Designing an antibody Fv against RNA polymerase subunit Rpo11

The surface that this antibody Fv covers on DNA-directed RNA polymerase subunit Rpo11 is rich in charged side chains. It consists of several loops, the ends of neighboring strands and one face of a helix. The heavy chain lies mainly over the loops, while the light chain extends from the loops onto the helix.

Target sequence: MNLKVLKKTEDELRIEFEGERHTLLNLLRSELLEDERVVIATYDAKFPIMDNPVFRLKTRGVDPLDVIRDASARIADLCDEFLREYEEAVR

Starting design: VH: EVKLVESGPELKKPGETVKISCKASGFTFTDGYMNWVKQAPGKGLKWMGWIDTETGEPTYADDFKGRFAFSLETSASTAYLQINNLKNEDTATYFCARGADNSTLMAYWGQGTTLTVSS VL: DIVMTQAPATLSVTPGDRVSLSCRASQSIYRALYWYQQKSHESPRLLLKYASESLSGIPSRFSGSGSGSDFTLTINSVEPEDVGMYYCQNLYRLPYTFGGGTKLEIK

Computed backbone of the complex, before any changes:
Amino acid sequence: MNLKVLKKTEDELRIEFEGERHTLLNLLRSELLEDERVVIATYDAKFPIMDNPVFRLKTRGVDPLDVIRDASARIADLCDEFLREYEEAVR
Amino acid sequence: EVKLVESGPELKKPGETVKISCKASGFTFTDGYMNWVKQAPGKGLKWMGWIDTETGEPTYADDFKGRFAFSLETSASTAYLQINNLKNEDTATYFCARGADNSTLMAYWGQGTTLTVSS
Amino acid sequence: DIVMTQAPATLSVTPGDRVSLSCRASQSIYRALYWYQQKSHESPRLLLKYASESLSGIPSRFSGSGSGSDFTLTINSVEPEDVGMYYCQNLYRLPYTFGGGTKLEIK
Repeated sequence: MNLKVLKKTEDELRIEFEGERHTLLNLLRSELLEDERVVIATYDAKFPIMDNPVFRLKTRGVDPLDVIRDASARIADLCDEFLREYEEAVR
Repeated sequence: EVKLVESGPELKKPGETVKISCKASGFTFTDGYMNWVKQAPGKGLKWMGWIDTETGEPTYADDFKGRFAFSLETSASTAYLQINNLKNEDTATYFCARGADNSTLMAYWGQGTTLTVSS
Repeated sequence: DIVMTQAPATLSVTPGDRVSLSCRASQSIYRALYWYQQKSHESPRLLLKYASESLSGIPSRFSGSGSGSDFTLTINSVEPEDVGMYYCQNLYRLPYTFGGGTKLEIK
């Protein structure tokens, strides 16, 4: 996975992702939008002729990287829960 | 050099109003949040809330909804804390704190403004 | 509101000791926890961010560990200048509450 940090401030992060990351970006965006610390979580792949997708995160004063780390941990928890429930269902 | 300088000590009576200033320098003022933190004498730190320096929108912790107002003077890179109808329990040191261009919340603190409210 | 509970309230130590300060959150805050030092008559100083991340200018004897609801600040070899109050802060959910603090003293 190749990424380029385009902007980083105390409450905003913009990242350009090289290659197709739509599944990951959609999952991350969905999880981030449920976080009350998040003002904006979007990515833009419009008119892909010219551009890699750019992910934009603006937070309510908390380090955007920490908010992403928390969201990633929640995604991991969801995956663990799914695996546990799947294993119970197929016993 | 990132720097936050607060206004000097205040001595007030109950019922009065105080306005504490926090002047920022050495970084972009409008790209973050200015936090306010209360510390009563001999007590710990209490987060009061913050103000978005881009939009001017304040957020208050529940205990600080009402008599407390955060505001900005962007042209002077200054944030303000106003406390109306002062009470004895408002006696405390008030800190401003924020991050700077690298997103580290509350990495930089003012020196604190001591407020004494007494009859 | 997330309640941050710190223990012990006071810790008396000898220079060179390895010490640990506890911070417990009333619910999981994952790793969204900051540690601060406040020396007498001074403003707080950020020691560690995101539970364990070092900051430039902070002595390497300070380290953090933990996740979820239980966190520890460790001072590997206490020095006399470390005397003061230590606070943890929740940054997972508003309001961003502080713990009650631990006072570090030299015997």

All structures and outcomes described here are computed, and none comes from an experiment. Binder residues carry the prefix H: for the heavy chain or L: for the light chain, and residues without a prefix belong to the target. Numbering runs sequentially along each chain and follows no antibody scheme. Each variant is made from, and compared with, the best design so far, called the template.

What does H:p.Tyr33Met do in CDR-H1, where the tyrosine rests against Asp11, Arg60 and Gly61? Predicted binding is reduced, and the starting design remains the template. The variant cannot be placed reliably on the target, which suggests that in these surroundings a flexible methionine does not replace the support of the ring.

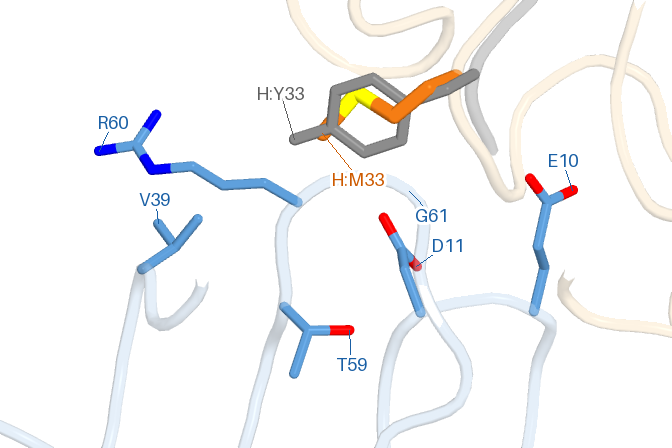
H:p.Tyr33Met, with the old side chain in gray, the new one in orange and target residues, including Asp11, Arg60 and Gly61, in blue. Only one of the repeated predictions is pictured each time, with dashes for its possible hydrogen bonds; a bond that most other predictions lack is treated as absent in the text.

In CDR-L3, L:Arg93 lies against Glu36 and forms a salt bridge with it, so how does L:p.Arg93Phe fare? The substitution is predicted to be neutral and is not carried forward. Phenylalanine only grazes Glu36, but L:Tyr96 gains contact with Arg37 and a hydrogen bond to the Arg60 backbone. These gains may offset the lost salt bridge, or the bridge may contribute little.

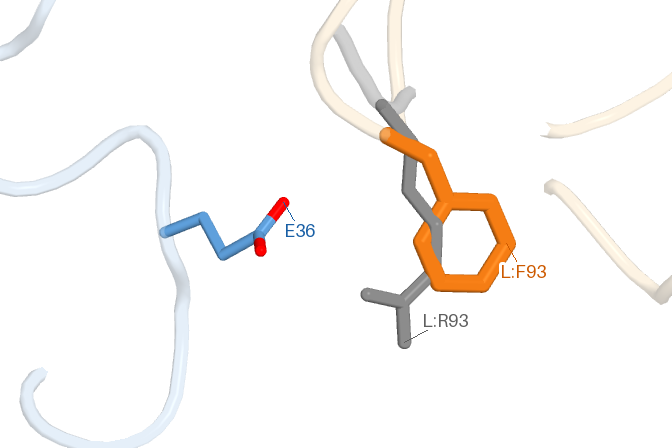
L:p.Arg93Phe beside target residue Glu36.

Its neighbor L:Tyr92 packs against Arg37 and Asp70, hydrogen-bonds to Arg74 and holds Arg37 through a backbone hydrogen bond. What follows from L:p.Tyr92Asp? The modelled interaction gets much weaker, and no dependable binding arrangement emerges. An acid might seem suited to two arginines, but aspartate probably lacks the reach and surface of the ring, and it may be repelled by Asp70.

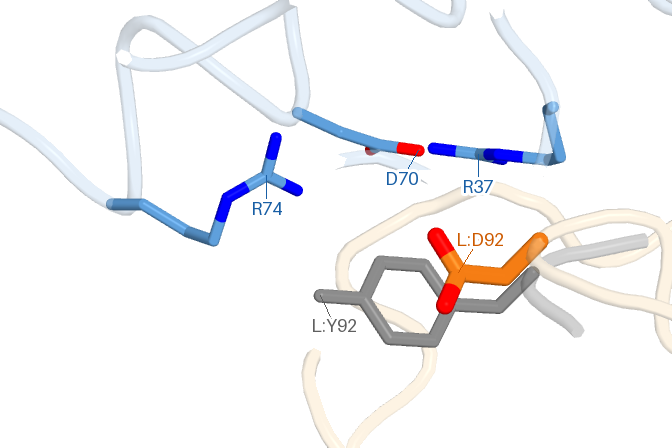
L:p.Tyr92Asp laid onto the template's pose, with Arg37, Asp70 and Arg74.

What if H:p.Tyr33His is combined with L:p.Ala32Pro? The tyrosine contacts Asp11, Arg60 and Gly61, while the alanine in CDR-L1 just brushes Arg37 and Asp70. The pair is predicted to be strongly deleterious and leaves the binder's placement uncertain. Histidine offers a smaller, more polar ring, and proline may distort its loop, but their effects cannot be separated.

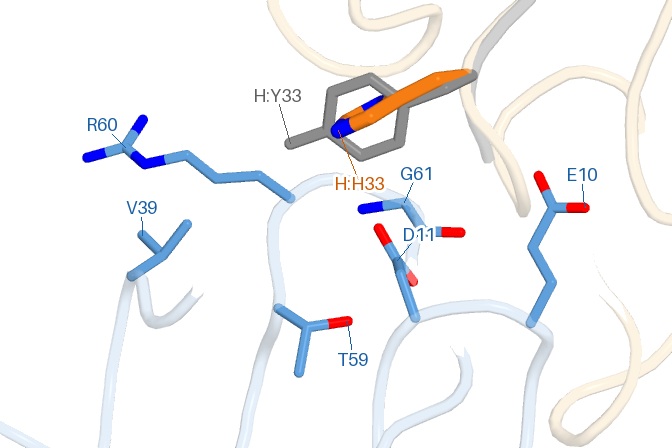
H:p.Tyr33His overlaid on the template's pose, near target residues including Asp11, Arg60 and Gly61.

Also in CDR-L1, L:Tyr30 lies on Ala73 and Arg74 of the helix and hydrogen-bonds to Asp77. How does the design respond to L:p.Tyr30Gly? This is expected to reduce affinity sharply, and the complex can no longer be modelled with confidence. Glycine has neither ring nor hydroxyl, so it presumably gives up this hold on the helix while also loosening the loop.

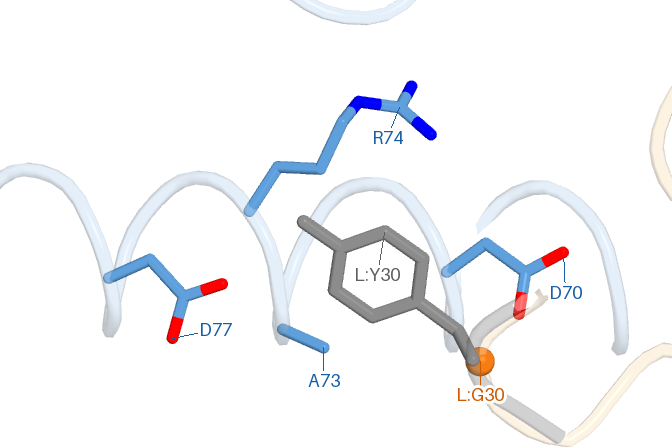
L:p.Tyr30Gly superimposed on the template's pose, with Asp70, Ala73, Arg74 and Asp77.

What happens when L:p.Arg93Asp reverses the charge of the arginine that pairs with Glu36? Predicted binding is greatly reduced, with no trustworthy structure to inspect. Since phenylalanine is tolerated here, loss of the salt bridge alone is an unlikely cause. Repulsion between the new aspartate and Glu36 fits both results better.

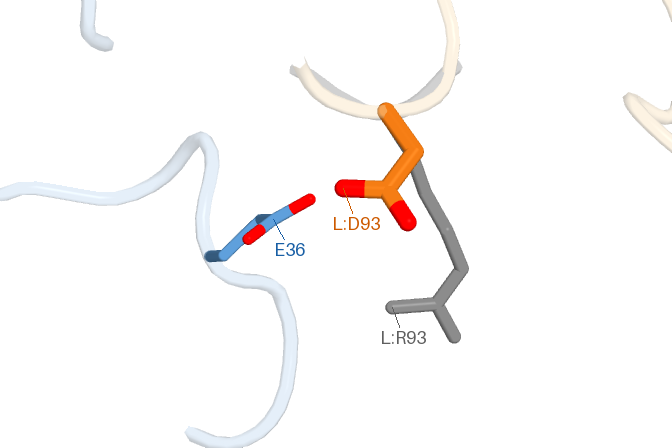
L:p.Arg93Asp placed on the template's pose, next to Glu36.

In CDR-H2, the bulky H:Trp50 sits against Arg60 and Gly61. What is the effect of H:p.Trp50Leu? The modelled interaction gets much stronger, and this variant becomes the template. Leucine keeps only the Arg60 contact, but elsewhere H:Asp52 forms a salt bridge with Lys58, H:Tyr33 reaches Thr59 and L:Tyr96 meets Arg37. A smaller nonpolar side chain seems to let the surrounding loops settle more closely onto the target.

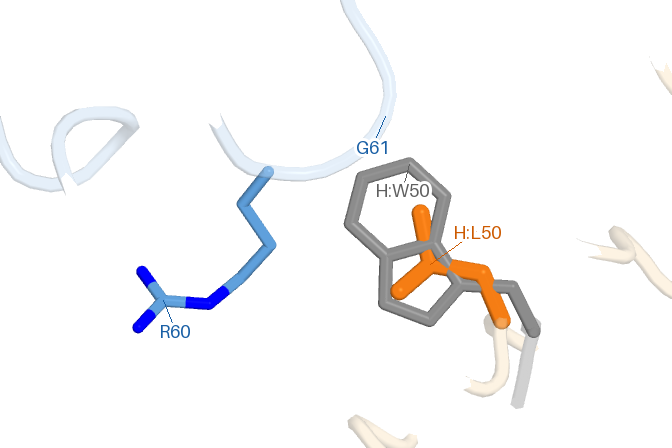
H:p.Trp50Leu with target residues Arg60 and Gly61.

On this template, L:Tyr92 still touches Asp70, hydrogen-bonds to Arg74 and makes its backbone bond to Arg37. How does the uncharged replacement L:p.Tyr92Asn perform? It is predicted to be highly damaging, and the binding geometry is unresolved. Because asparagine and aspartate both fare badly, the likely common problem is loss of the long aromatic side chain, whatever the charge.

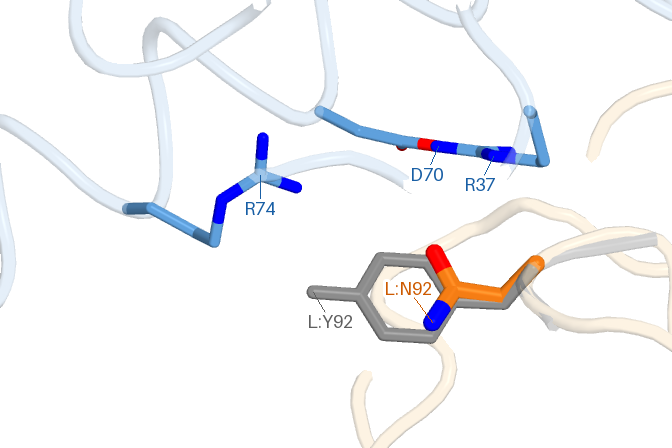
L:p.Tyr92Asn laid over the template's pose, with Arg37, Asp70 and Arg74.

What does L:p.Tyr30Gly do now that H:Leu50 is in place? The tyrosine here packs along Ala73, Arg74 and Asp77 and keeps its hydrogen bond to Asp77. Once again predicted binding is much reduced, and no convincing placement is found. The gain in the heavy chain apparently cannot make up for removing this ring from the helix.

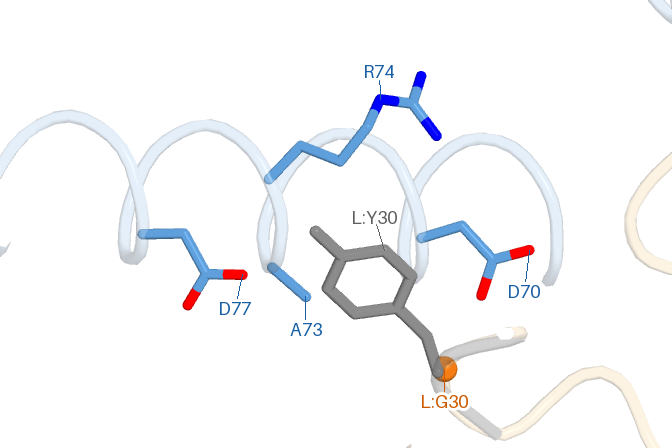
L:p.Tyr30Gly overlaid on the pose of the H:Leu50 template, with Asp70, Ala73, Arg74 and Asp77.

And what does H:p.Tyr33Met do on the same template? The tyrosine now contacts Asp11, Thr59, Arg60 and Gly61 and hydrogen-bonds to the Thr59 backbone. This time the substitution is expected to enhance affinity, and it joins H:Leu50 in the template. Methionine lies against Asp11, Arg60 and Gly61, and its backbone hydrogen-bonds to Glu10. L:Leu94 gains packing with Glu36 and L:Tyr96 with Val62, although L:Glu53 comes near the like-charged Asp66. The two methionine variants differ only at heavy position 50, so leucine there probably allows a fit that tryptophan prevents.

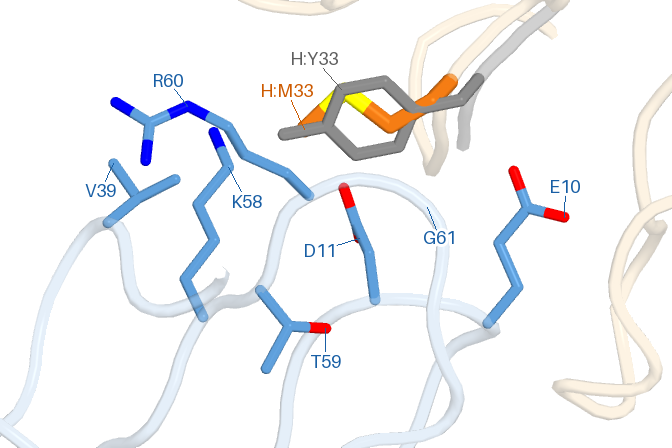
H:p.Tyr33Met on the H:Leu50 template, with target residues including Glu10, Asp11, Arg60 and Gly61.

H:Leu50 leans on Arg60, so what comes of putting a ring back with H:p.Leu50Tyr? The modelled interaction gets far weaker, and leucine stays. Tyrosine still touches Arg60, but L:Leu94 loses its packing with Glu36. Taken with the tryptophan result, this suggests that a large aromatic group here disturbs the seating of the neighboring loops.

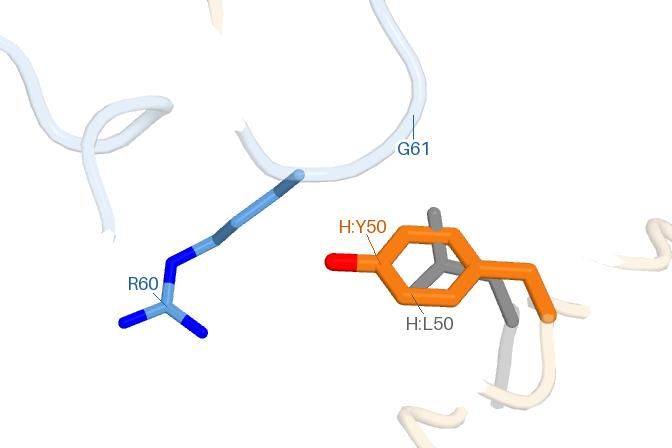
H:p.Leu50Tyr beside Arg60 and Gly61.

In CDR-H3, H:Asp101 makes only glancing contact with Glu10. Does removing its charge through H:p.Asp101Ser matter? Predicted binding is essentially unchanged, and the template is kept. Serine skims Lys8, Thr9 and Glu10, while L:Leu91 loses contact with Val62. The position is probably too peripheral for its charge to count for much.

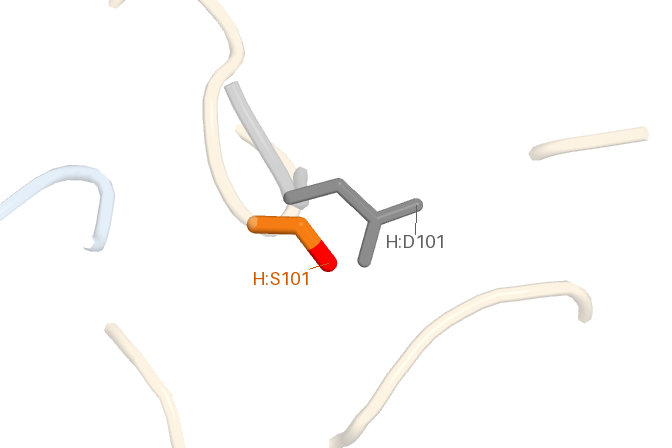
H:p.Asp101Ser, with no target residue close enough to be drawn.

How do H:p.Asp31Thr and L:p.Leu94Asn act together? The aspartate in CDR-H1 rests on Thr9, and the leucine in CDR-L3 meets Glu36 through both packing and a backbone hydrogen bond. The combination is predicted to be deleterious, and neither substitution is retained. Threonine only brushes Glu10 and Asp11, and asparagine keeps the backbone bond but loses the packing. H:Thr59 gains contact with Arg60, and the backbones of H:Ala100 and H:Asp101 bond to Glu10. The lost packing may outweigh these gains, though neither substitution can be singled out.

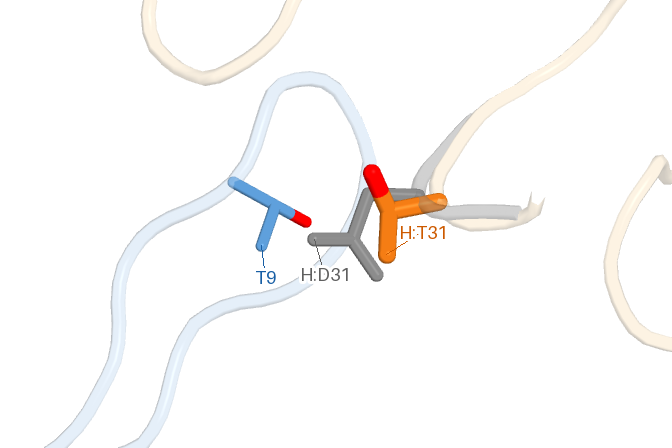
H:p.Asp31Thr next to target residue Thr9.

H:Ser103 in CDR-H3 hydrogen-bonds to Lys8 and touches Glu10. What does the larger side chain of H:p.Ser103Tyr bring? It is predicted to be tolerated, with no clear gain, so serine remains. Tyrosine loses the bond to Lys8 and hardly reaches Glu10, which implies that the serine's contacts are not a major support.

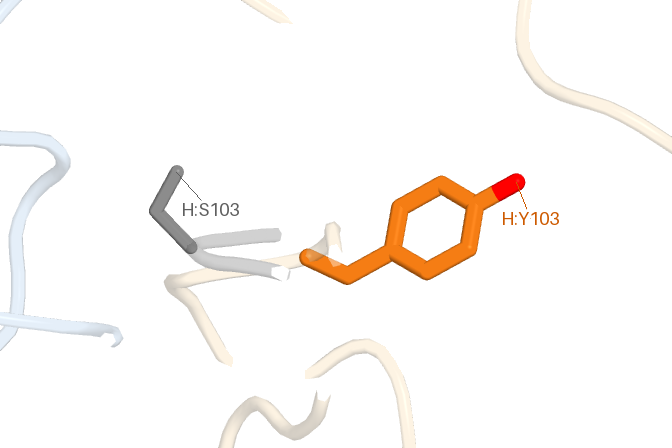
H:p.Ser103Tyr, with the template binder laid onto the variant's pose and no target residue near enough to be drawn.

Given that H:Leu50 lies against the positively charged Arg60, how does H:p.Leu50Glu fare? It is expected to reduce affinity greatly. Glutamate touches Arg60 without forming a salt bridge, and L:Tyr96 loses its hydrogen bond to the Arg60 backbone, although H:Asp52 is no longer close to the like-charged Asp11. A plausible reason is the cost of drawing a carboxylate out of water without pairing its charge.

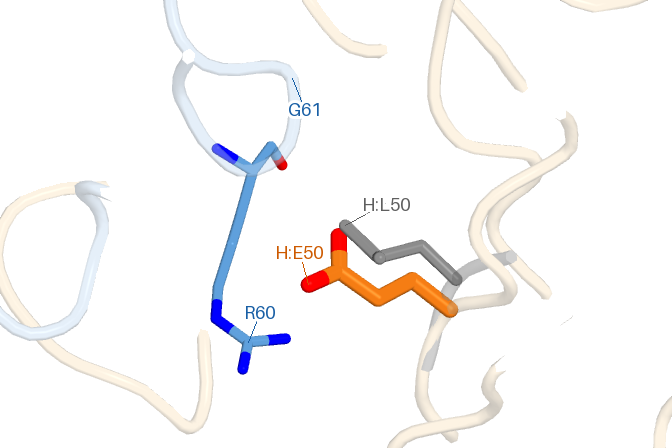
H:p.Leu50Glu with Arg60 and Gly61.

What results from pairing H:p.Gly99Leu with L:p.Ala32Ser? The glycine in CDR-H3 makes a backbone hydrogen bond to Glu10, and the alanine is in faint contact with Arg37 and Asp70. The pair is predicted to be beneficial, and both substitutions enter the template. Serine hydrogen-bonds to Arg37 and Asp70, whereas leucine gives up the Glu10 bond and merely grazes Gly61. The H:Asp31 backbone gains bonds to Thr9 and Glu10, H:Arg98 packs against Glu10, and L:Glu53 no longer crowds Asp66. The serine's hydroxyl is an appealing explanation, but leucine may also help by reshaping CDR-H3, and no variant separates them.

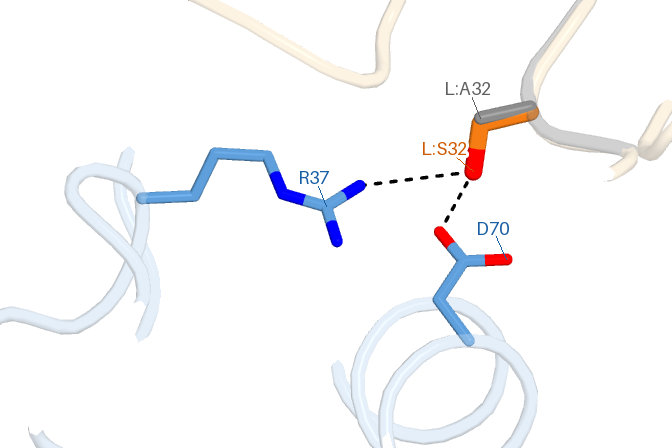
L:p.Ala32Ser with target residues Arg37 and Asp70.

The best design overall therefore carries H:p.Tyr33Met, H:p.Trp50Leu, H:p.Gly99Leu and L:p.Ala32Ser. Its interface is modelled with confidence, and its predicted binding is greatly improved over the start.

Final design: VH: EVKLVESGPELKKPGETVKISCKASGFTFTDGMMNWVKQAPGKGLKWMGLIDTETGEPTYADDFKGRFAFSLETSASTAYLQINNLKNEDTATYFCARLADNSTLMAYWGQGTTLTVSS VL: DIVMTQAPATLSVTPGDRVSLSCRASQSIYRSLYWYQQKSHESPRLLLKYASESLSGIPSRFSGSGSGSDFTLTINSVEPEDVGMYYCQNLYRLPYTFGGGTKLEIK

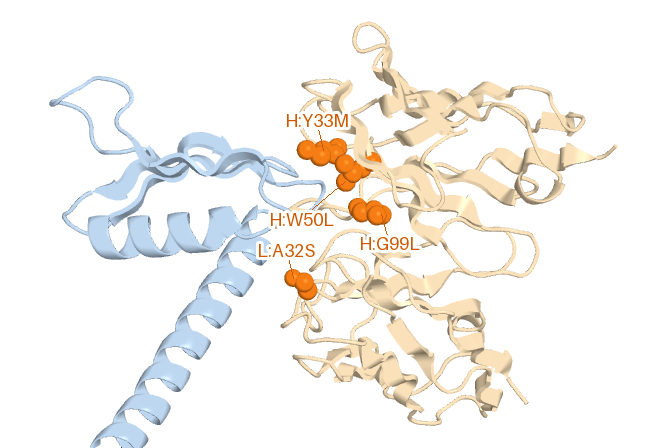
The whole final complex, with the target in pale blue, the binder in pale orange and the side chains that differ from the start as orange spheres.

What, then, does this target want from a binder? Along the helix, the predictions favor tyrosines at light positions 30 and 92, which combine broad packing with hydrogen bonds to Asp77 and Arg74. Over the loop containing Arg60 and Gly61, they favor a medium-sized nonpolar residue, leucine, at heavy position 50 and, once that is present, methionine at heavy position 33. The small polar L:Ser32 and the nonpolar H:Leu99 are favored as a pair.

Modelled salt bridges surround these positions, linking H:Asp52 and H:Glu54 to Lys58, H:Arg98 to Glu10, L:Lys49 to Asp63 and L:Glu53 to Arg69, although no variant tests them directly. Heavy positions 101 and 103 tolerate the substitutions tried, and light position 93 accepts phenylalanine. The predictions argue against shrinking L:Tyr30 or L:Tyr92, placing an acid opposite Glu36 at light position 93, or putting a large ring or an acid at heavy position 50.